# Antibody Fv variants against *Exiguobacterium* PTS mannose transporter subunit IIA

Target sequence: MEGTEELTLEQMAFMMILHSGNARSTIQEAIQTYKNGSYEAFEAQLATAREQLKEAHQTHFGQIQKEANGEKTDMSLLLLHAEDHLMSTQTMLDLTASLIEMMEQKIVNPNQEG

Starting Fv, numbered sequentially along each chain: VH: EVQLVESGGGLVQPGGSLRLSCAASGFTFNNLPMSWVRQAPGKGLEWVSVIIIESYIKYADSVKGRFTISRHNSKNTLYLQMNSLRAEDTAVYYCARVYQLRYVWGQGTTVTVSS VL: DIVMTQSPSFLSASVGDRVTITCRASQGNAILFAWYQQKPGKAPKLLIYAADKLQSGVPSRFSGSGSGTEFTLTISSLQPEDFATYYCQQDNISKPLTFGQGTKLEIK

Co-folded model of the target and the binder:
Amino acid sequence: MEGTEELTLEQMAFMMILHSGNARSTIQEAIQTYKNGSYEAFEAQLATAREQLKEAHQTHFGQIQKEANGEKTDMSLLLLHAEDHLMSTQTMLDLTASLIEMMEQKIVNPNQEG
Amino acid sequence: EVQLVESGGGLVQPGGSLRLSCAASGFTFNNLPMSWVRQAPGKGLEWVSVIIIESYIKYADSVKGRFTISRHNSKNTLYLQMNSLRAEDTAVYYCARVYQLRYVWGQGTTVTVSS
Amino acid sequence: DIVMTQSPSFLSASVGDRVTITCRASQGNAILFAWYQQKPGKAPKLLIYAADKLQSGVPSRFSGSGSGTEFTLTISSLQPEDFATYYCQQDNISKPLTFGQGTKLEIK
């Protein structure tokens, strides 16, 4: 269920955690899909993870706007966790995409040293 | 598949203590909320506690001060330490976690508090 | 706390009937909303998550709808195995995860 435009900072942090966690799960499933031999299905799952992360980033943007308007409330550990979770998941997605693309190219040349 | 298995339930006298465990298998979601929910015999479902991070924990008023939720991330295990147990704490206790925007539940473990 | 009120609390219906159960929340900021089916002696079984999404393995005769403060579960053609108690569930982070009081569905 999507929240309303009037989410509290606590709810925004939770939505960031949920959406980035959902994307993280999708990335991990995509890795298993690639291990089972389907690069095309892997790419489709990564596209899904990118859409899920867009939801987390949209919530994050709403948080940034609240802070710019002077709302500096601090549930800072929960909010810090939410930002950390979002950014680490983005890094996980980007790294997974790059590494699997590189591995796909090297499958043609299995004895190539790097 | 993600699977949650509760353990540690049993028969205990009023005033006693029990520690429930919930083991996750299949995959770990260390950064997602985990909850305990209970159902007394013949009654509806009652939320007990949630942990998101160690500094964000909430309890139902009926258990506050007596129950402690905790999580061991490297073991994929959730705990509920129940102290000063009362007859009204008799229930099946389920652990639950959010996965793909929905709650996944374990099979439950039964706690009976009686003389 | 957010109060979840289910309507009706008890329902008797015939096989083949269309059945609707309503859940109203005292506040409209639910982030996760779900419907569960529970048979005697069994753990709750997820039917609908995110208000309107059907859980894998659940028959298509089940559907959910709603947003804000009002949500519905619909069984389009009641089957004998649908005898059970149904619960709605919301999670709003700011208030405890809460459940409706349950709707007991009996087959005539």

All structures and effects on binding described here are computed, not measured.

## Heavy-chain N31D + light-chain I93V

Together, these mutations are expected to help. In CDR-H1, Asn31 lies against target His81 and His85 and hydrogen-bonds to the latter, whereas Asp31 bonds to His81. In CDR-L3, the smaller Val93 keeps the contacts of Ile93 with target Gln11 and Phe14 and adds Glu10. A carboxylate is a good partner for histidine, but neither mutation is tested alone. The variant becomes the working design.

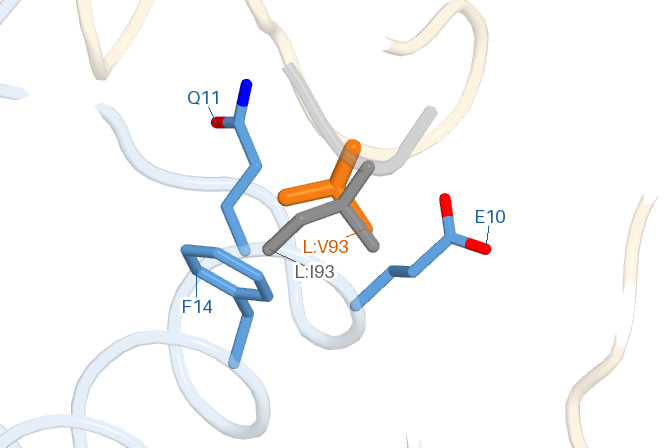
Light-chain I93V beside target Glu10, Gln11 and Phe14, with the old side chain in gray, the new in orange and target residues in blue. In every panel, a dashed line is a polar contact in that particular model; the discussion ignores those that don't recur across predictions.

## Heavy-chain D31E + Y56P

This pair brings a predicted loss. The longer Glu31 rests against target His85 and gives up the hydrogen bond to His81. In CDR-H2, Pro56 still meets target Leu78 but cannot reproduce the tyrosine's packing and hydrogen bond with Glu10. Either missing bond could matter, and neither mutation is kept.

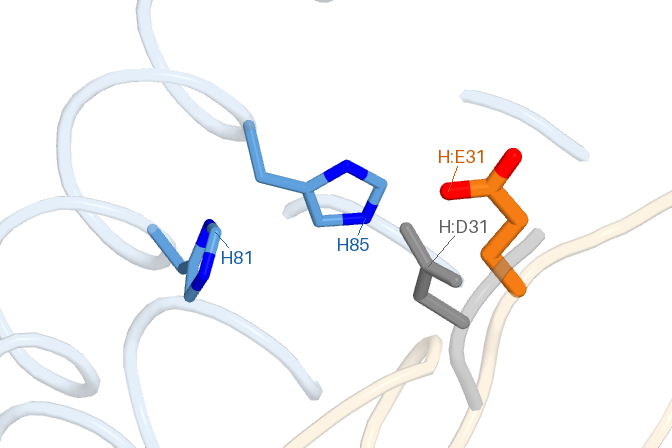
Heavy-chain D31E with target His81 and His85.

## Heavy-chain Y56P + L101R

The combination is expected to hurt and is dropped. Pro56 again lacks the link to target Glu10. In CDR-H3, Leu101 sits against target Leu18 and His19, while the charged Arg101 only grazes these and Met15. The bond from heavy-chain Asp31 to target His81 also disappears. Both proline variants fare worse, suggesting that Tyr56 matters, although each includes another mutation.

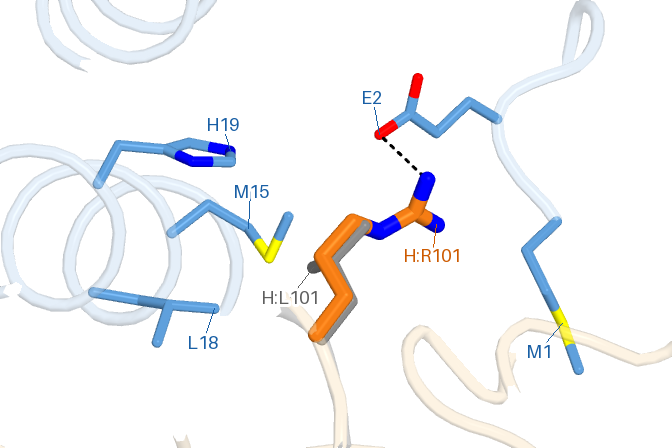
Heavy-chain L101R near target Met15, Leu18 and His19.

## Heavy-chain P33N + light-chain I31Y

A large loss is predicted for this variant, which is discarded. In the working design, Pro33 of CDR-H1 touches target Phe14, and Ile31 of CDR-L1 covers target Gln11, Phe14 and Met15. The mutant cannot be placed reliably on the target, so its contacts are unknown. Added polarity and bulk around Phe14 may disrupt a close nonpolar fit.

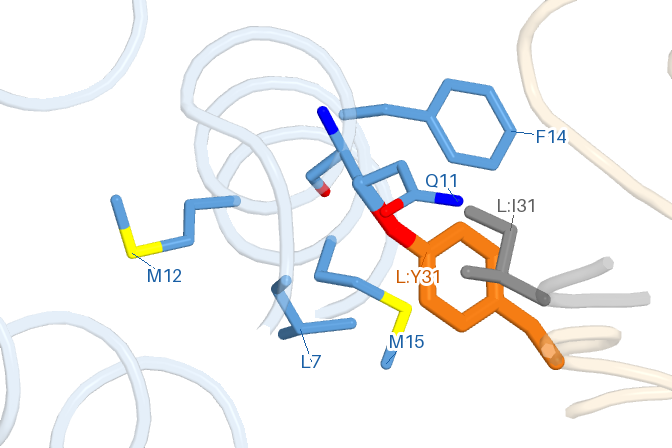
Light-chain I31Y with target Gln11, Phe14 and Met15.

## Heavy-chain L101W

Predicted binding is essentially unchanged. Trp101 retains the leucine's contact with target His19 and trades Leu18 for Met15. One hydrophobic contact apparently substitutes for another, and the working design keeps Leu101.

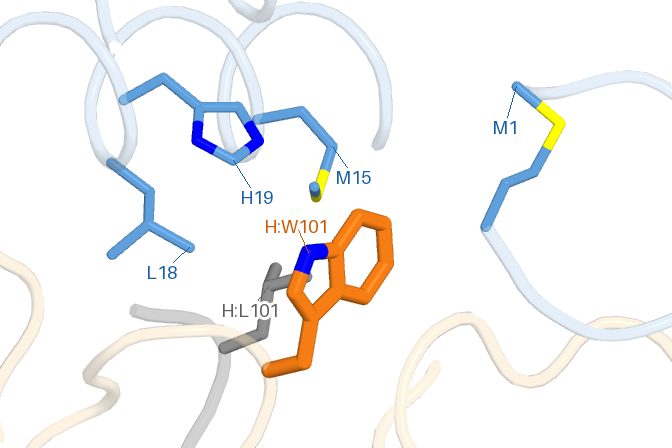
Heavy-chain L101W with target Met15, Leu18 and His19.

## Heavy-chain M34T + light-chain V93L

These mutations give a predicted gain, and both enter the working design. Neither methionine nor threonine at position 34 of CDR-H1 touches the target consistently. Leu93 stays against target Glu10 and Phe14 but leaves Gln11, which gains a hydrogen bond from light-chain Ser94 and loses one from the light-chain Asn29 backbone. Light-chain Asp91 now meets target Phe14 as heavy-chain Ile52 leaves it, and heavy-chain Leu101 reaches target Asn22. The benefit may lie in this rearrangement and cannot be assigned to either mutation.

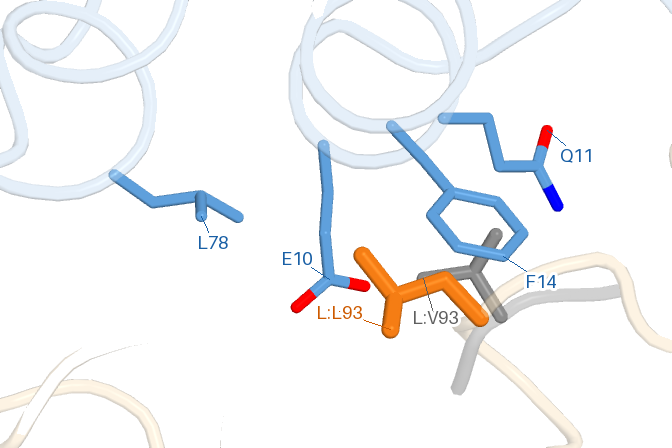
Light-chain V93L with target Glu10, Gln11 and Phe14.

## Heavy-chain P33L

On its own, this mutation is expected to hurt. Pro33 nestles against target Phe14 and Leu18, but Leu33, though also hydrophobic, makes no lasting contact. Proline's compact ring or its constraint on the backbone is probably what suits this site, and it is retained.

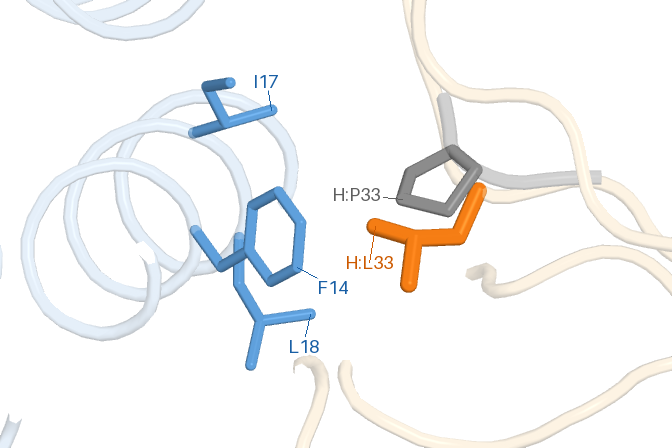
Heavy-chain P33L near target Phe14, Ile17 and Leu18.

## Heavy-chain P33R

Arginine here yields a predicted loss. It touches target Leu18 but not Phe14, and the antibody shifts on the target. Heavy-chain Asp31 leaves target His81 for His85 and a salt bridge with Arg24, while heavy-chain Ile52 loses target Leu78. The new ion pair apparently does not make up for the disturbed packing, so Pro33 stays.

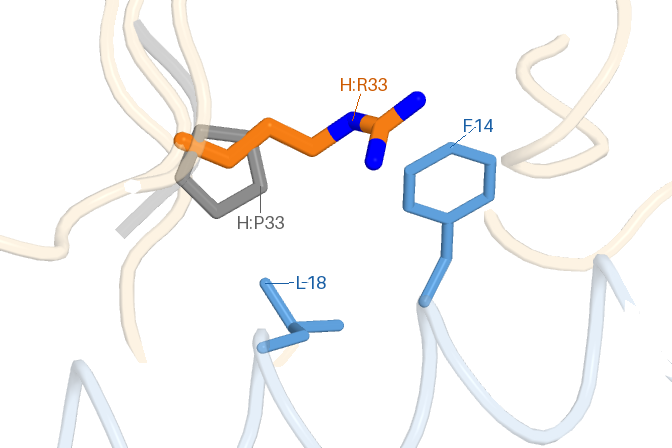
Heavy-chain P33R with target Phe14 and Leu18, the old binder laid onto the new pose.

## Heavy-chain F29D

This substitution is expected to help. Phe29 of CDR-H1 lies against target Gly21, Arg24 and His85. Asp29 gives up Gly21 but stays against the other two, forming a salt bridge with Arg24 and a hydrogen bond to His85. Nearby, heavy-chain Leu32 gains contact with target Ile17. A carboxylate seems to complement this basic patch better than an aromatic ring, and F29D joins the working design.

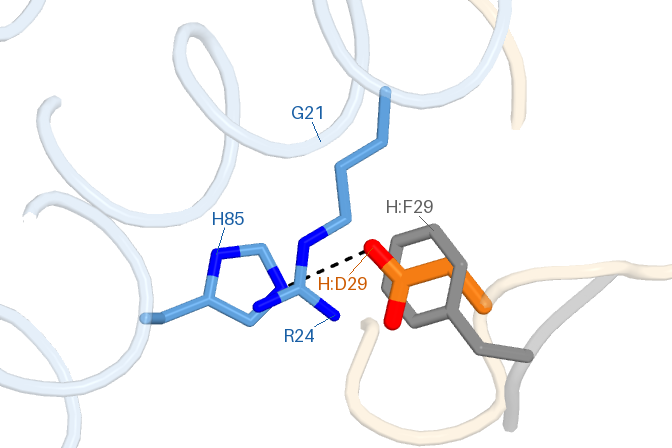
Heavy-chain F29D with target Gly21, Arg24 and His85.

## Heavy-chain L32Y + light-chain D91L

The prediction for this pair is a large loss. In CDR-H1, Tyr32 meets target Gly21 instead of Ile17, while Leu91 in CDR-L3 touches target Phe14 as the aspartate does. Heavy-chain Asp29 loses its packing against target Arg24 and its bond to His85, and heavy-chain Asp31 leaves target His81. The bulky tyrosine may displace CDR-H1, though D91L could also contribute. Neither is carried forward.

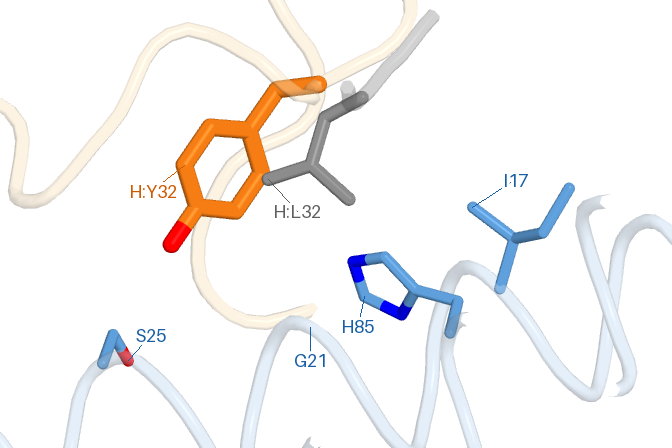
Heavy-chain L32Y with target Ile17, Gly21 and His85.

## Heavy-chain Q100R

Little change in binding is expected. Gln100 of CDR-H3 hydrogen-bonds to target Ser25 and Glu29. Arg100 instead rests against Ser25, bonds to target Asn22 and Thr26, and forms a salt bridge with Glu29. The cost of desolvating and ordering arginine may offset these interactions, and Gln100 remains.

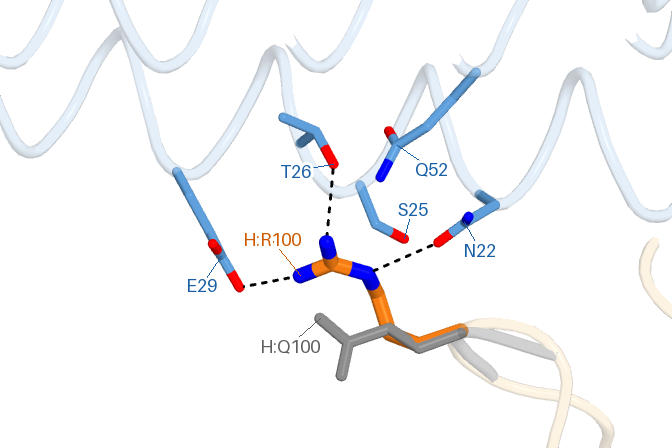
Heavy-chain Q100R with target Asn22, Ser25, Thr26 and Glu29.

## Light-chain G28T + L93G

This variant is predicted to be about neutral and is not adopted. Gly28 of CDR-L1 has no persistent contact, and Thr28 only brushes target Glu5. Gly93 loses most of the leucine's contact with target Glu10 and Phe14, but light-chain Ser94 and Leu32, respectively, settle against them. Neighbors may thus compensate for the missing side chain, even though Ser94 loses its bond to target Gln11.

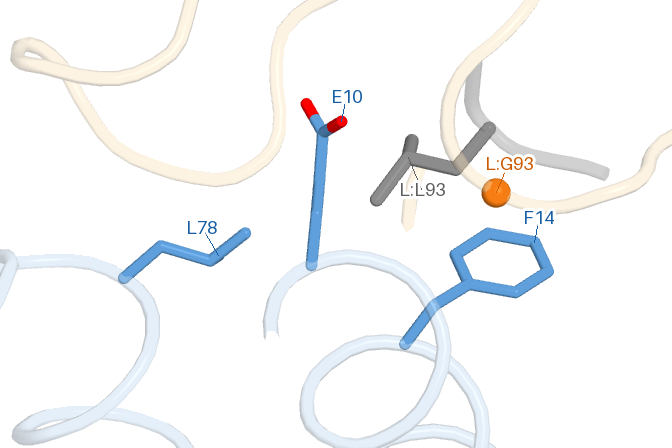
Light-chain L93G with target Glu10 and Phe14.

## Heavy-chain L32I + Y99Q

These mutations are expected to hurt, so the working design stands. Ile32 preserves the contact with target Ile17, and Gln99 in CDR-H3 preserves the hydrogen bond to target Ser25. Elsewhere, heavy-chain Phe27 replaces Thr28 against target Gln28, and light-chain Ser94 loses its bond to target Gln11. These small differences do not clearly explain the result.

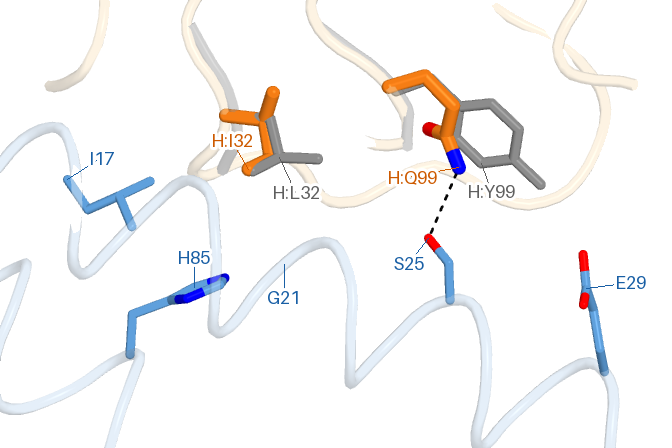
Heavy-chain L32I + Y99Q with target Ile17 and Ser25.

## Heavy-chain I52V

The shorter side chain makes little predicted difference. Val52 in CDR-H2 meets target Leu78 as isoleucine does, so the extra carbon appears dispensable. Light-chain Asn92 also exchanges its backbone hydrogen bond to target Gln11 for simple packing. Ile52 is kept.

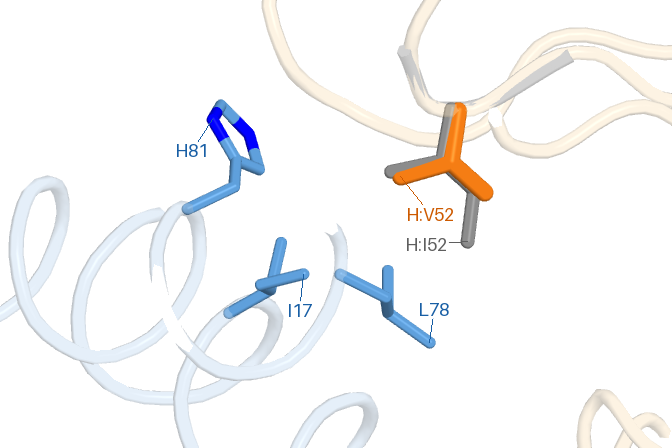
Heavy-chain I52V with target Ile17, Leu78 and His81.

## Light-chain L32F + L93R

A loss is predicted, and the pair is set aside. Phe32 in CDR-L1 maintains the leucine's contact with target Leu18. Arg93 abandons target Glu10 and Phe14 for Thr8 and Gln11, forming no salt bridge. Light-chain Asp91 loses target Phe14, and light-chain Asn92 and Ser94 lose their hydrogen bonds to target Gln11. Since the glycine variant is tolerated, disturbance of CDR-L3 is a likelier cause than the absence of Leu93, though L32F may share responsibility.

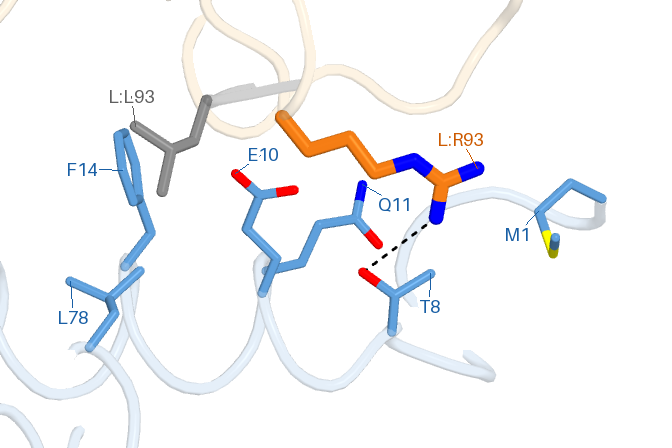
Light-chain L93R with target Thr8, Glu10, Gln11 and Phe14.

## Light-chain G28I

This mutation is expected neither to help nor to hurt appreciably. Where glycine makes no regular contact, Ile28 merely skims target Gly3, near the N-terminus. The position seems too peripheral to contribute, and the working design keeps glycine.

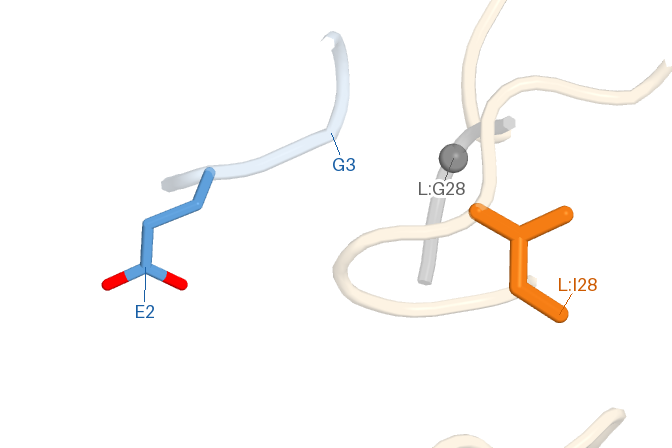
Light-chain G28I near target Glu2 and Gly3.

## The best design

The best design carries heavy-chain F29D + N31D + M34T and light-chain I93L, reached by way of valine. It shows a large predicted gain over the starting Fv, and its interface is modelled with confidence.

Its sequence is: VH: EVQLVESGGGLVQPGGSLRLSCAASGFTDNDLPTSWVRQAPGKGLEWVSVIIIESYIKYADSVKGRFTISRHNSKNTLYLQMNSLRAEDTAVYYCARVYQLRYVWGQGTTVTVSS VL: DIVMTQSPSFLSASVGDRVTITCRASQGNAILFAWYQQKPGKAPKLLIYAADKLQSGVPSRFSGSGSGTEFTLTISSLQPEDFATYYCQQDNLSKPLTFGQGTKLEIK

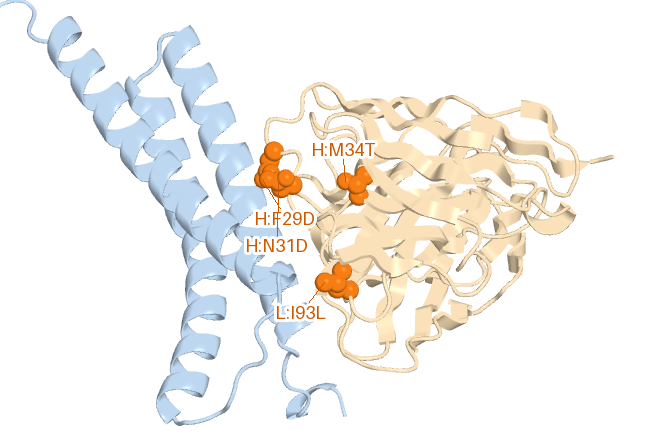
The final complex, with the target in pale blue, the binder in pale orange and side chains that differ from the start as orange spheres.

## What the predictions favor

The predictions favor compact nonpolar side chains against the target's helical surface at Phe14, Met15, Ile17 and Leu18. Heavy-chain Leu32, Pro33, Val98 and Leu101 and light-chain Ile31, Leu32 and Leu93 fill this role, while heavy-chain Ile52 and Ile53 cover target Leu78 and Leu77. Pro33 appears especially hard to replace, whereas heavy-chain position 101 accepts tryptophan and position 52 accepts valine.

Around this patch, matched polar groups are favored. The clearest case is heavy-chain Asp29 against target Arg24 and His85, with Asp31 alongside at target His81. Target Glu10 takes a hydrogen bond from heavy-chain Tyr56 and a salt bridge from heavy-chain Lys58. Light-chain Asn92 and Ser94 bond to target Gln11, and heavy-chain Tyr99 and Gln100 serve the target's Ser25 and Glu29 edge.

The predictions argue against replacing heavy-chain Pro33 and, on evidence from paired mutations, against removing Tyr56, enlarging heavy-chain Leu32, or placing arginine at heavy-chain 101 or light-chain 93. Extra polar bonds from heavy-chain 100 and glancing contacts with the target's N-terminus bring no predicted benefit.